Side-chain choices for a minibinder against SirA

The target was SirA, the sporulation inhibitor of replication protein from Virgibacillus. Its binding site was a helical surface mixing aromatic and aliphatic side chains with polar and charged ones.

Target sequence: MYTYSVYWINEEVAKHYFHKSDILYRFLRDYQNNPDRIDLITQFEYITNSFSEKKLVTHFKKQYREQKVLIKINSPRIEIYKDTTSISLHISEKQLEFRCKTLQDAEEILFPILRKFQPILFITGINIDNYGWISPVIISSNYQEKQVLYSHL

Starting minibinder, 71 residues: GMTFQELLRSARTSDNPDFFADLRKQLKNHPESFGLTDEEIRKSKKVIDNAFFRIIDYYHDDEVIARRAAQ

Modelled complex:
């Protein structure tokens, strides 16, 4: 089982770090490892947006009902079950935390729903050295490409 | 205290994220009290964003760190 954090990055910060995600990742790791450093907390609060638990839970209920995916909601926790796959999710104001056996499981049953809710999400591994954006920032171009891999750097 | 323009001028020389967070908070919460045009508000937000990017990059951009170490 691997554990990941999900951060909602504000738009200007995401534009700046979209192709420099290694810098953003190193900052977030520094913040995670030094939770009592006021300067890091101030920077973190500046670059991130807050999740609404109510809006997120409402979104999950609607989307998973339509997909015949079983969910068990015990706020702030959500457990998602499809076939032999399960993902547990914990909702906080400034981050989501999820556990999965593989990222392919998360891509199959979690990430599409998160992208519909908010496309500017940055994902960092907690017990694995992996990170990336859940989807591209809107790109003014002639092609439509979904980036489904958060390690696509 | 200091005028809003004096605070923005300090943006080039400050490495203190608390300073910029306070400035952004004041601009967000009380933009009308500064008497700024919409263009001045936009420029001020951009200056503050760039200050945060500069501070983060200074400590977490490997190219910047390597250049300092080579001096």
């Amino acid at each position: 089982m691997y554990t990941y954090s999900v951060y909602w990055i504000n738009e200007e910060v995401a534009k700046h770090y979209f192709h420099k995600s290694d810098i953003l990742y190193r900052f977030l790791r520094d913040y995670q490892n030094n939770p009592d450093r006021i300067d890091l907390i101030t920077q973190f609060e500046y670059i991130t947006n807050s999740f609404s638990e109510k809006k997120l839970v409402t979104h999950f209920k609607k989307q998973y009902r339509e997909q015949k995916v079983l969910i068990k909601i015990n706020s702030p926790r959500i457990e998602i079950y499809k076939d032999t796959t399960s993902i547990s999710l914990h909702i906080s104001e400034k981050q989501l935390e999820f556990r999965c056996k593989t990222l392919q499981d998360a891509e199959e049953i979690l990430f599409p729903i998160l992208r519909k809710f908010q496309p500017i999400l940055f994902i960092t591994g907690i017990n694995i050295d992996n990170y990336g954006w859940i989807s591209p920032v809107i790109i003014s171009s002639n092609y439509q490409e979904k980036q489904v891999l958060y390690s696509h750097l | 205290g200091m005028t809003f323009q004096e605070l923005l001028r300090s943006a080039r020389t400050s490495d203190n994220p608390d300073f910029f967070a306070d400035l952004r908070k004041q601009l967000k919460n009380h933009p009308e009290s500064f008497g700024l045009t919409d263009e001045e508000i936009r420029k001020s937000k951009k200056v503050i964003d760039n200050a945060f990017f500069r501070i983060i990059d200074y400590y977490h951009d490997d190219e910047v760190i390597a250049r300092r170490a080579a001096q």

All structures and changes in binding here were computed, with none measured. Each step mutated the best design so far, initially the starting binder, and was judged against it.

The first step put phenylalanine in place of Asp18, histidine in place of Asp49 and asparagine in place of Phe53. The aspartates had hydrogen-bonded to the target's Thr42 and Tyr46 respectively, while Phe53 lay against its Val13, His16 and Tyr17. Incorporating all three was predicted to reduce affinity sharply. No reliable binding arrangement emerged, and no single mutation could be blamed.

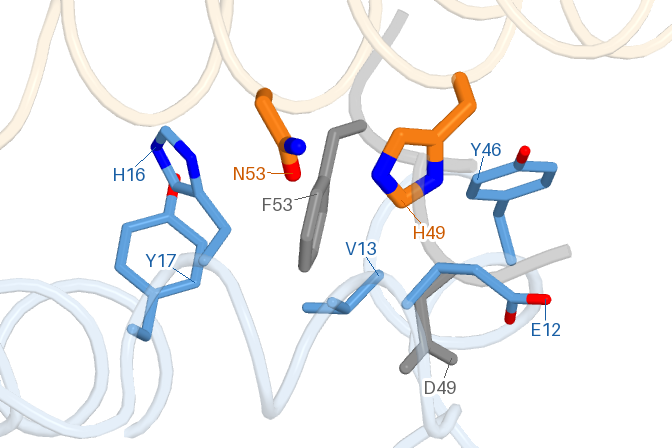
Asparagine at 53 and histidine at 49 near the target's Val13, His16, Tyr17 and Tyr46, with old side chains gray, new ones orange and target residues blue. In every panel, a dashed line is a polar contact in that particular model; the discussion ignores those that don't recur across predictions.

Next came tyrosine in place of both Asp49 and Asp62, with valine in place of His60. On the target, Asp49 had bonded to Tyr46, His60 had met Arg26, Phe27 and Asp30, and Asp62 had formed a salt bridge with Arg26. The predicted verdict: a large setback. The binder's placement became too uncertain to read contacts.

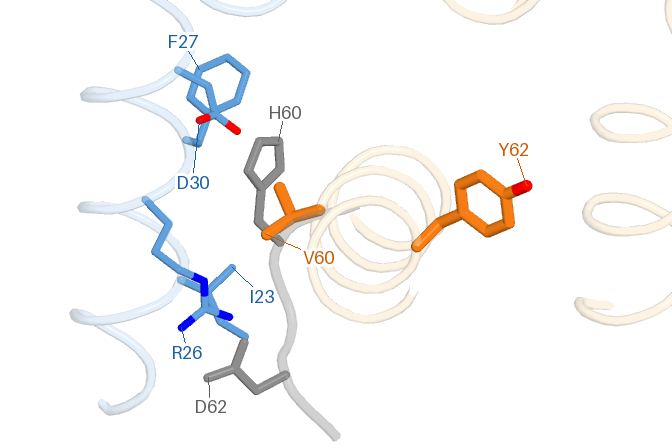
Valine at 60 and tyrosine at 62 near the target's Arg26, Phe27 and Asp30.

Tyrosine in place of Asp62, the partner of the target's Arg26, was then tried alone. With this mutation, recognition was expected to deteriorate badly. No dependable complex was found, perhaps because a bulky ring fitted poorly at the start of the binder's fourth helix.

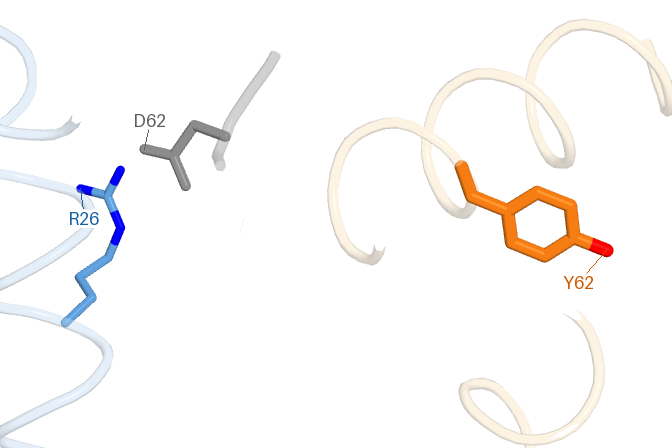
Tyrosine at 62, laid onto the earlier pose, beside the target's Arg26.

Phenylalanine in place of Asp57 changed a residue that hydrogen-bonded to the target's Tyr17. Computationally, this binder bound far less favorably than the best design so far. Its position was unresolved, but a phenyl ring cannot supply that hydrogen bond, a plausible cause.

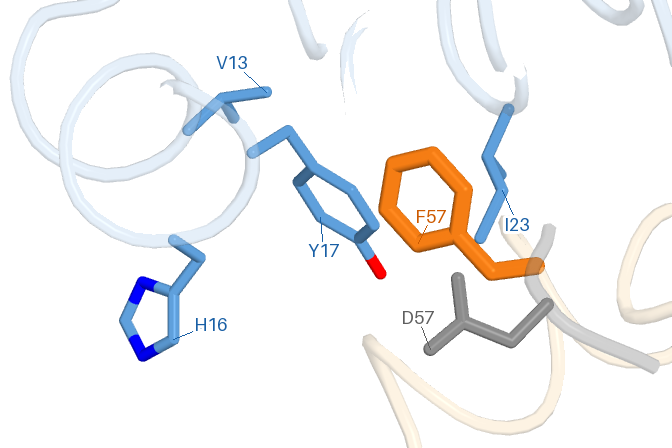
Phenylalanine at 57 near the target's His16, Tyr17 and Ile23.

Another step combined glutamine in place of Asp49, histidine in place of Phe52 and arginine in place of Asp62. Their target partners had been Tyr46 for Asp49, Gln43 and Tyr46 for Phe52, and Arg26 for Asp62. The prediction: likely a far poorer binder. No trustworthy structure resulted, so repulsion between the two arginines was only one possible contributor.

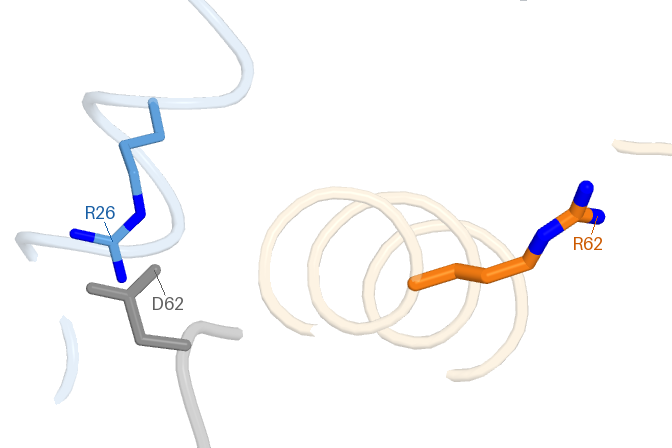
Arginine at 62, laid onto the earlier pose, beside the target's Arg26.

Methionine in place of Ile48 altered a side chain resting on the target's Tyr46. Incorporating it was predicted to reduce affinity greatly. The binder had no settled placement, leaving the cost of this mild substitution unexplained.

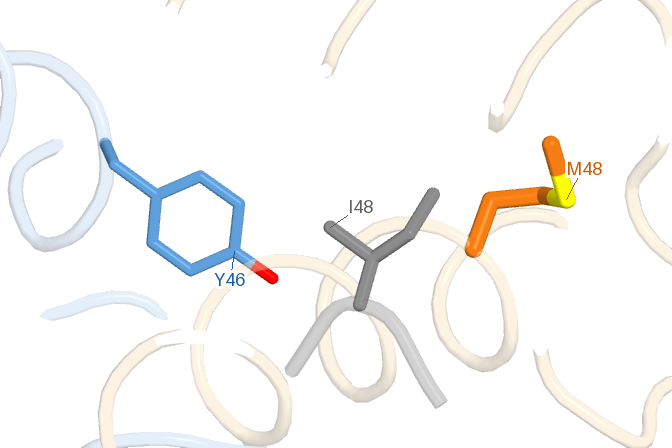
Methionine at 48, laid onto the earlier pose, beside the target's Tyr46.

In the binder's second helix, tyrosine went in place of Asp18, which hydrogen-bonded to the target's Thr42. The computed result: an improvement, and it was carried forward. The tyrosine lay against the target's Ile38, Asp39 and Thr42 and hydrogen-bonded to the backbone of Asp39. The binder's Arg24 and the backbone of its Asp49 also gained hydrogen bonds to the target's Tyr46. Covering more surface while removing a negative charge near an acidic residue probably helped.

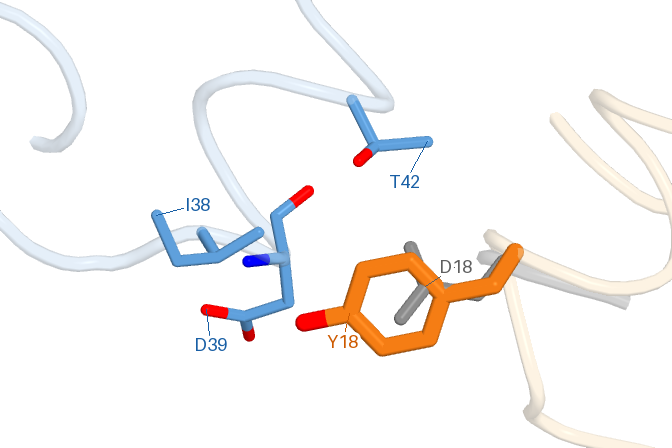
Tyrosine at 18 with the target's Ile38, Asp39 and Thr42.

In the third helix, methionine went in place of Phe52, which leaned on the target's Gln43 and Tyr46. With this change, recognition was expected to improve greatly, and it was kept. Methionine held both partners, although the binder's Pro17 lost contact with the target's Asp39, and the target's Tyr46 lost its packing with Ile48 and hydrogen bond with Arg24. The contacts did not explain the gain, though a flexible chain may have fitted better than a rigid ring.

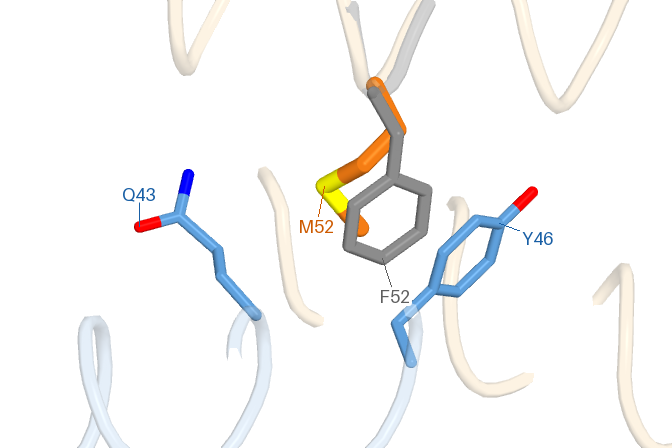
Methionine at 52 with the target's Gln43 and Tyr46.

Histidine in place of Arg24 changed another neighbor of the target's Tyr46. Computationally, this binder bound comparably to the best design so far, and arginine stayed. Histidine kept the contact and the binder's Ile48 regained its own, suggesting that arginine's charge was dispensable.

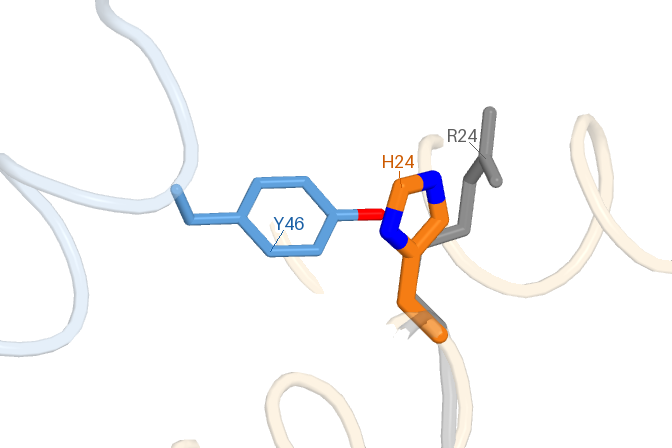
Histidine at 24 beside the target's Tyr46.

The next step put phenylalanine in place of Ile55, valine in place of Ile56 and histidine in place of Asp62. The originals had respectively grazed the target's Gln43, pressed against its Phe27 and paired with its Arg26. The modelled outcome: likely a much poorer binder. Without a credible complex, the three effects could not be separated.

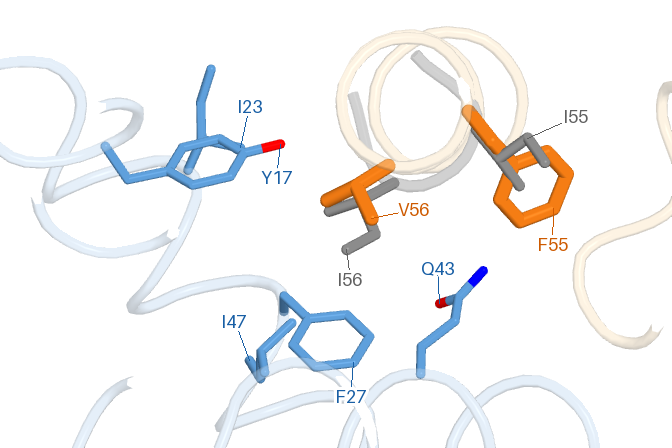
Valine at 56 and phenylalanine at 55 near the target's Phe27, Gln43 and Ile47.

Isoleucine in place of Arg24 came with asparagine in place of Phe53 and serine in place of His60. On the target, Arg24 had touched Tyr46, Phe53 had covered Val13, His16 and Tyr17, and His60 had met Arg26, Phe27 and Asp30. Incorporating the set was predicted to reduce affinity severely. No clear binding mode remained, possibly because two rings gave way to small polar groups.

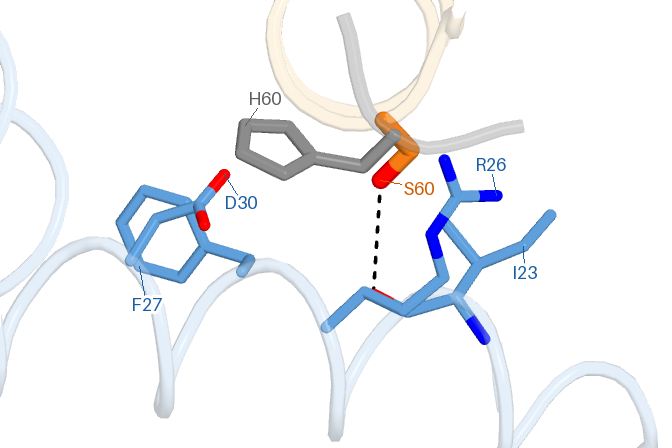
Serine at 60 near the target's Arg26, Phe27 and Asp30.

Valine in place of Pro17 was combined with leucine in place of Phe20 and proline in place of Asp62. The old residues had respectively contacted the target's Gln43, brushed its Tyr46 and formed the salt bridge with its Arg26. The predicted verdict: an improvement, and all three were kept. Valine reached the target's Thr42 as well as Gln43, leucine stayed marginal, and proline rested against Arg26, which lost both the salt bridge and a backbone hydrogen bond from the binder's His60. Added packing or proline's suitability for the start of a helix may have helped, but no mutation was isolated.

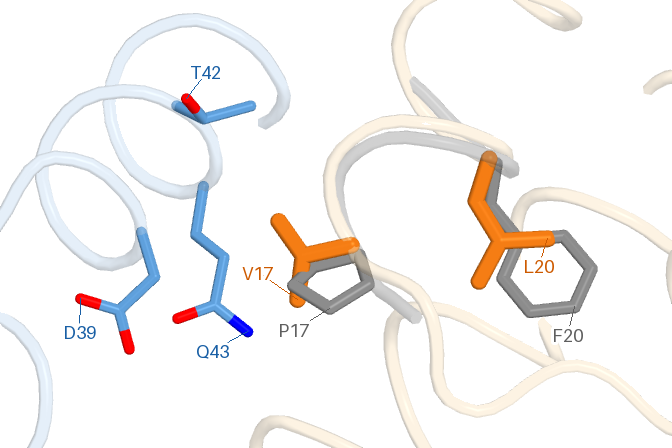
Valine at 17 and leucine at 20, with the target's Asp39, Thr42 and Gln43.

Leucine in place of Asp57 revisited the hydrogen bond to the target's Tyr17. With this mutation, recognition was expected to deteriorate steeply. Leucine only skimmed the target's Tyr17 and Ile23, while the binder's Phe53 gained a backbone hydrogen bond to Tyr17. As with phenylalanine, the likely problem was the loss of aspartate's polar contact.

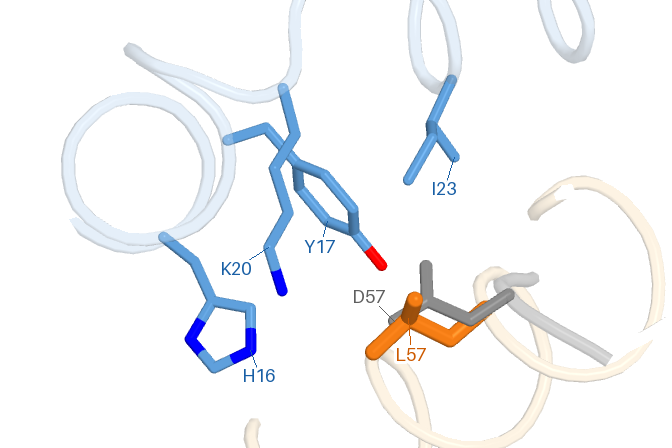
Leucine at 57 near the target's Tyr17, Lys20 and Ile23.

Isoleucine went in place of Asp49, which held the target's Tyr46 through packing and through side-chain and backbone hydrogen bonds. Computationally, this binder bound less favorably than the best design so far. Only the packing survived, suggesting that the hydrogen bonding mattered.

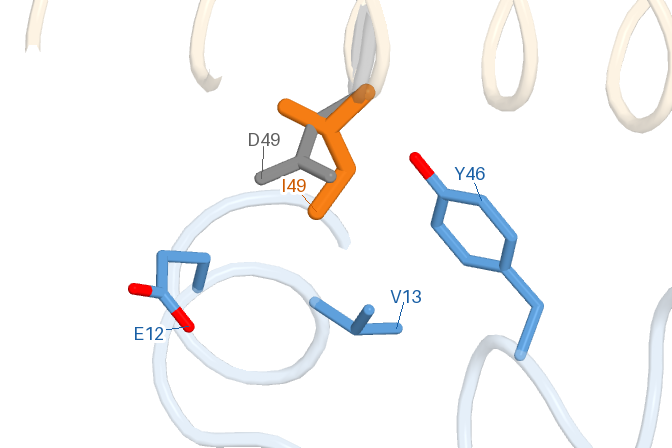
Isoleucine at 49 with the target's Glu12, Val13 and Tyr46.

Arginine in place of Asp49 changed that same partner of the target's Tyr46. The prediction: likely a poorer binder. Arginine kept the backbone bond and reached the target's Glu12, while the binder's Met52 lost contact with the target's Gln43. Both replacements lacked aspartate's side-chain hydrogen bond, a plausible shared cause.

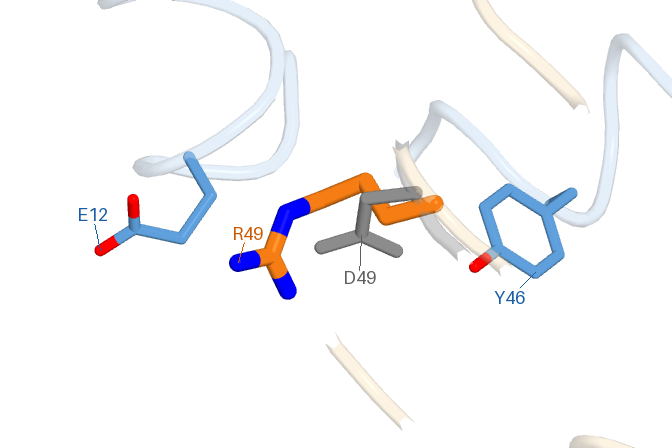
Arginine at 49 with the target's Glu12 and Tyr46.

Tyrosine went in place of His60, which sat against the target's Arg26 and Phe27 and hydrogen-bonded to its Asp30. Incorporating it was predicted to leave affinity about the same, so histidine stayed. Tyrosine preserved those interactions and added packing against Asp30, while the binder's Ile56 lost contact with Phe27. Either polar ring seemed able to serve.

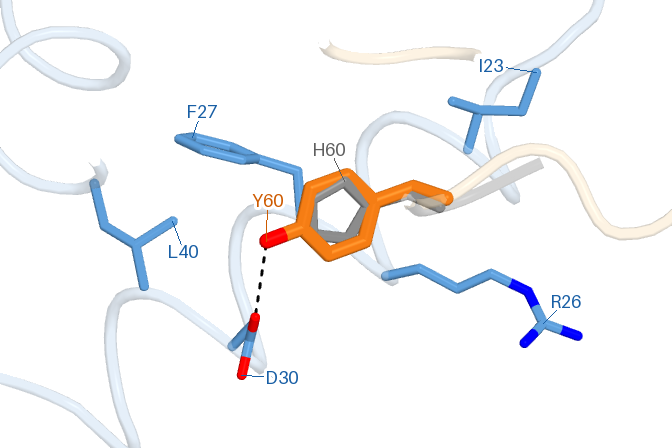
Tyrosine at 60 with the target's Arg26, Phe27 and Asp30.

Leucine in place of Ala21 enlarged a residue that hardly reached the target's Thr42 and Tyr46. The computed result: a setback. Leucine contacted both, plus the target's Glu45, which gained a salt bridge with the binder's Lys25. Despite these and other gains, the binder lost Arg24's packing and Asp49's backbone bond at Tyr46, and Ile56 left the target's Phe27. The extra bulk may have disturbed more useful contacts.

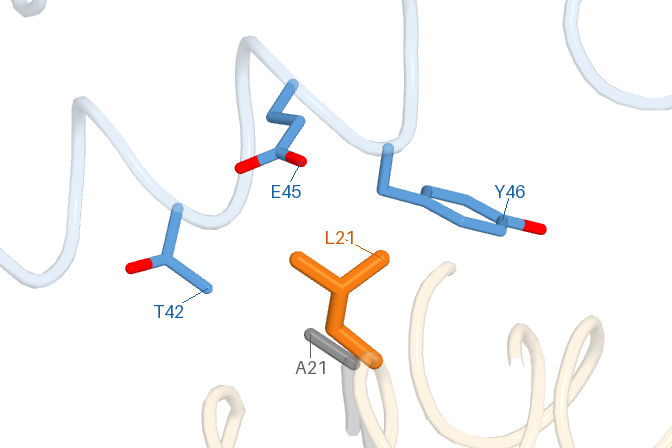
Leucine at 21 with the target's Thr42, Glu45 and Tyr46.

Tryptophan in place of Ile56 came with arginine in place of His60 and alanine in place of Pro62. Together, the originals had covered the target's Arg26, Phe27 and Asp30. With these mutations, recognition was expected to deteriorate. The binder shifted, with tryptophan spanning target residues including Val13, Phe27 and Ile47, arginine meeting Tyr17, Ile23 and Phe27, and alanine making no steady contact. Hydrogen bonds lost by the binder's Tyr18, Asp49 and position 60 may have outweighed the new packing.

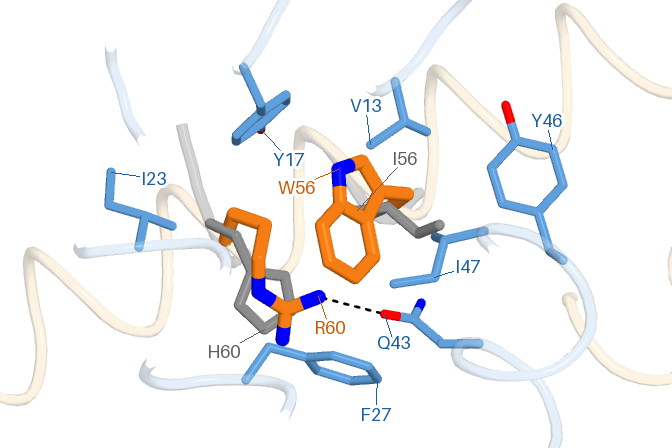
Tryptophan at 56 and arginine at 60 near the target's Tyr17, Phe27 and Tyr46, with the old binder laid onto the new pose.

Glutamate in place of Ile48 was combined with tryptophan in place of Phe53 and leucine in place of Ile55. The isoleucines had only grazed the target's Tyr46 and Gln43, whereas Phe53 covered its Val13, His16 and Tyr17. The modelled outcome: likely a far poorer binder. No reliable arrangement emerged, so crowding by tryptophan remained a guess.

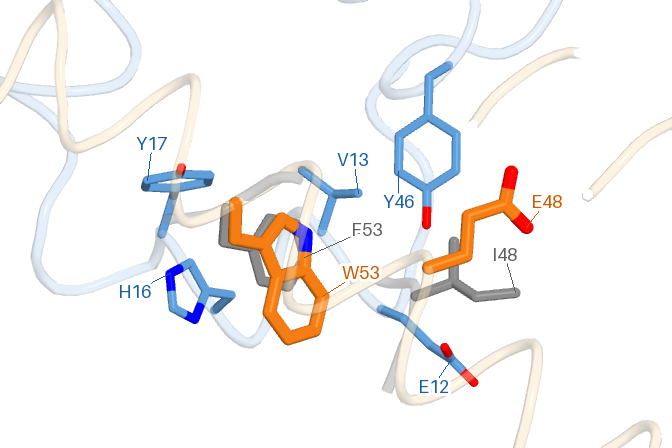
Tryptophan at 53 and glutamate at 48 near the target's Val13, His16, Tyr17 and Tyr46.

The best design overall carried Val17, Tyr18, Leu20, Met52 and Pro62. It was predicted to bind far better than the start, with a confidently modelled interface.

Final sequence: GMTFQELLRSARTSDNVYFLADLRKQLKNHPESFGLTDEEIRKSKKVIDNAMFRIIDYYHDPEVIARRAAQ

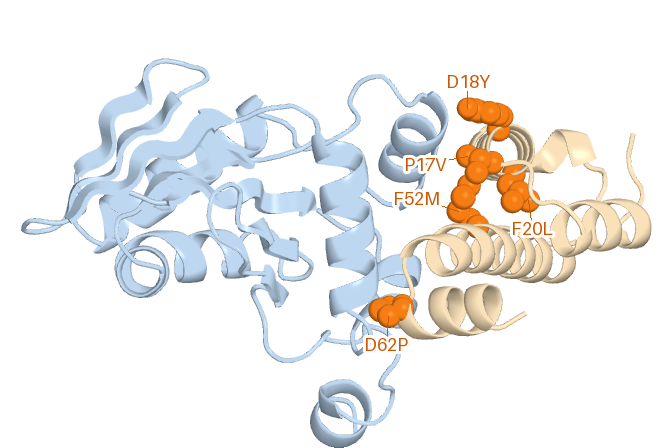
The final complex, with the target pale blue, the binder pale orange and side chains differing from the start as orange spheres.

The predictions favored a binder with flexible methionine at 52 against the target's Gln43 and Tyr46, and tyrosine at 18 over its Ile38, Asp39 and Thr42. They also favored aspartates at 49 and 57, hydrogen-bonding to the target's Tyr46 and Tyr17, and accepted histidine or tyrosine at 60 beside its Asp30. Support for the binder's nonpolar Val17, Phe53, Ile56 and Pro62 was less direct, since those positions changed only in combinations. The predictions argued against hydrophobic residues at 57, isoleucine or arginine at 49, methionine at 48, tyrosine at 62 and leucine at 21, and suggested caution wherever added bulk displaced existing hydrogen bonds.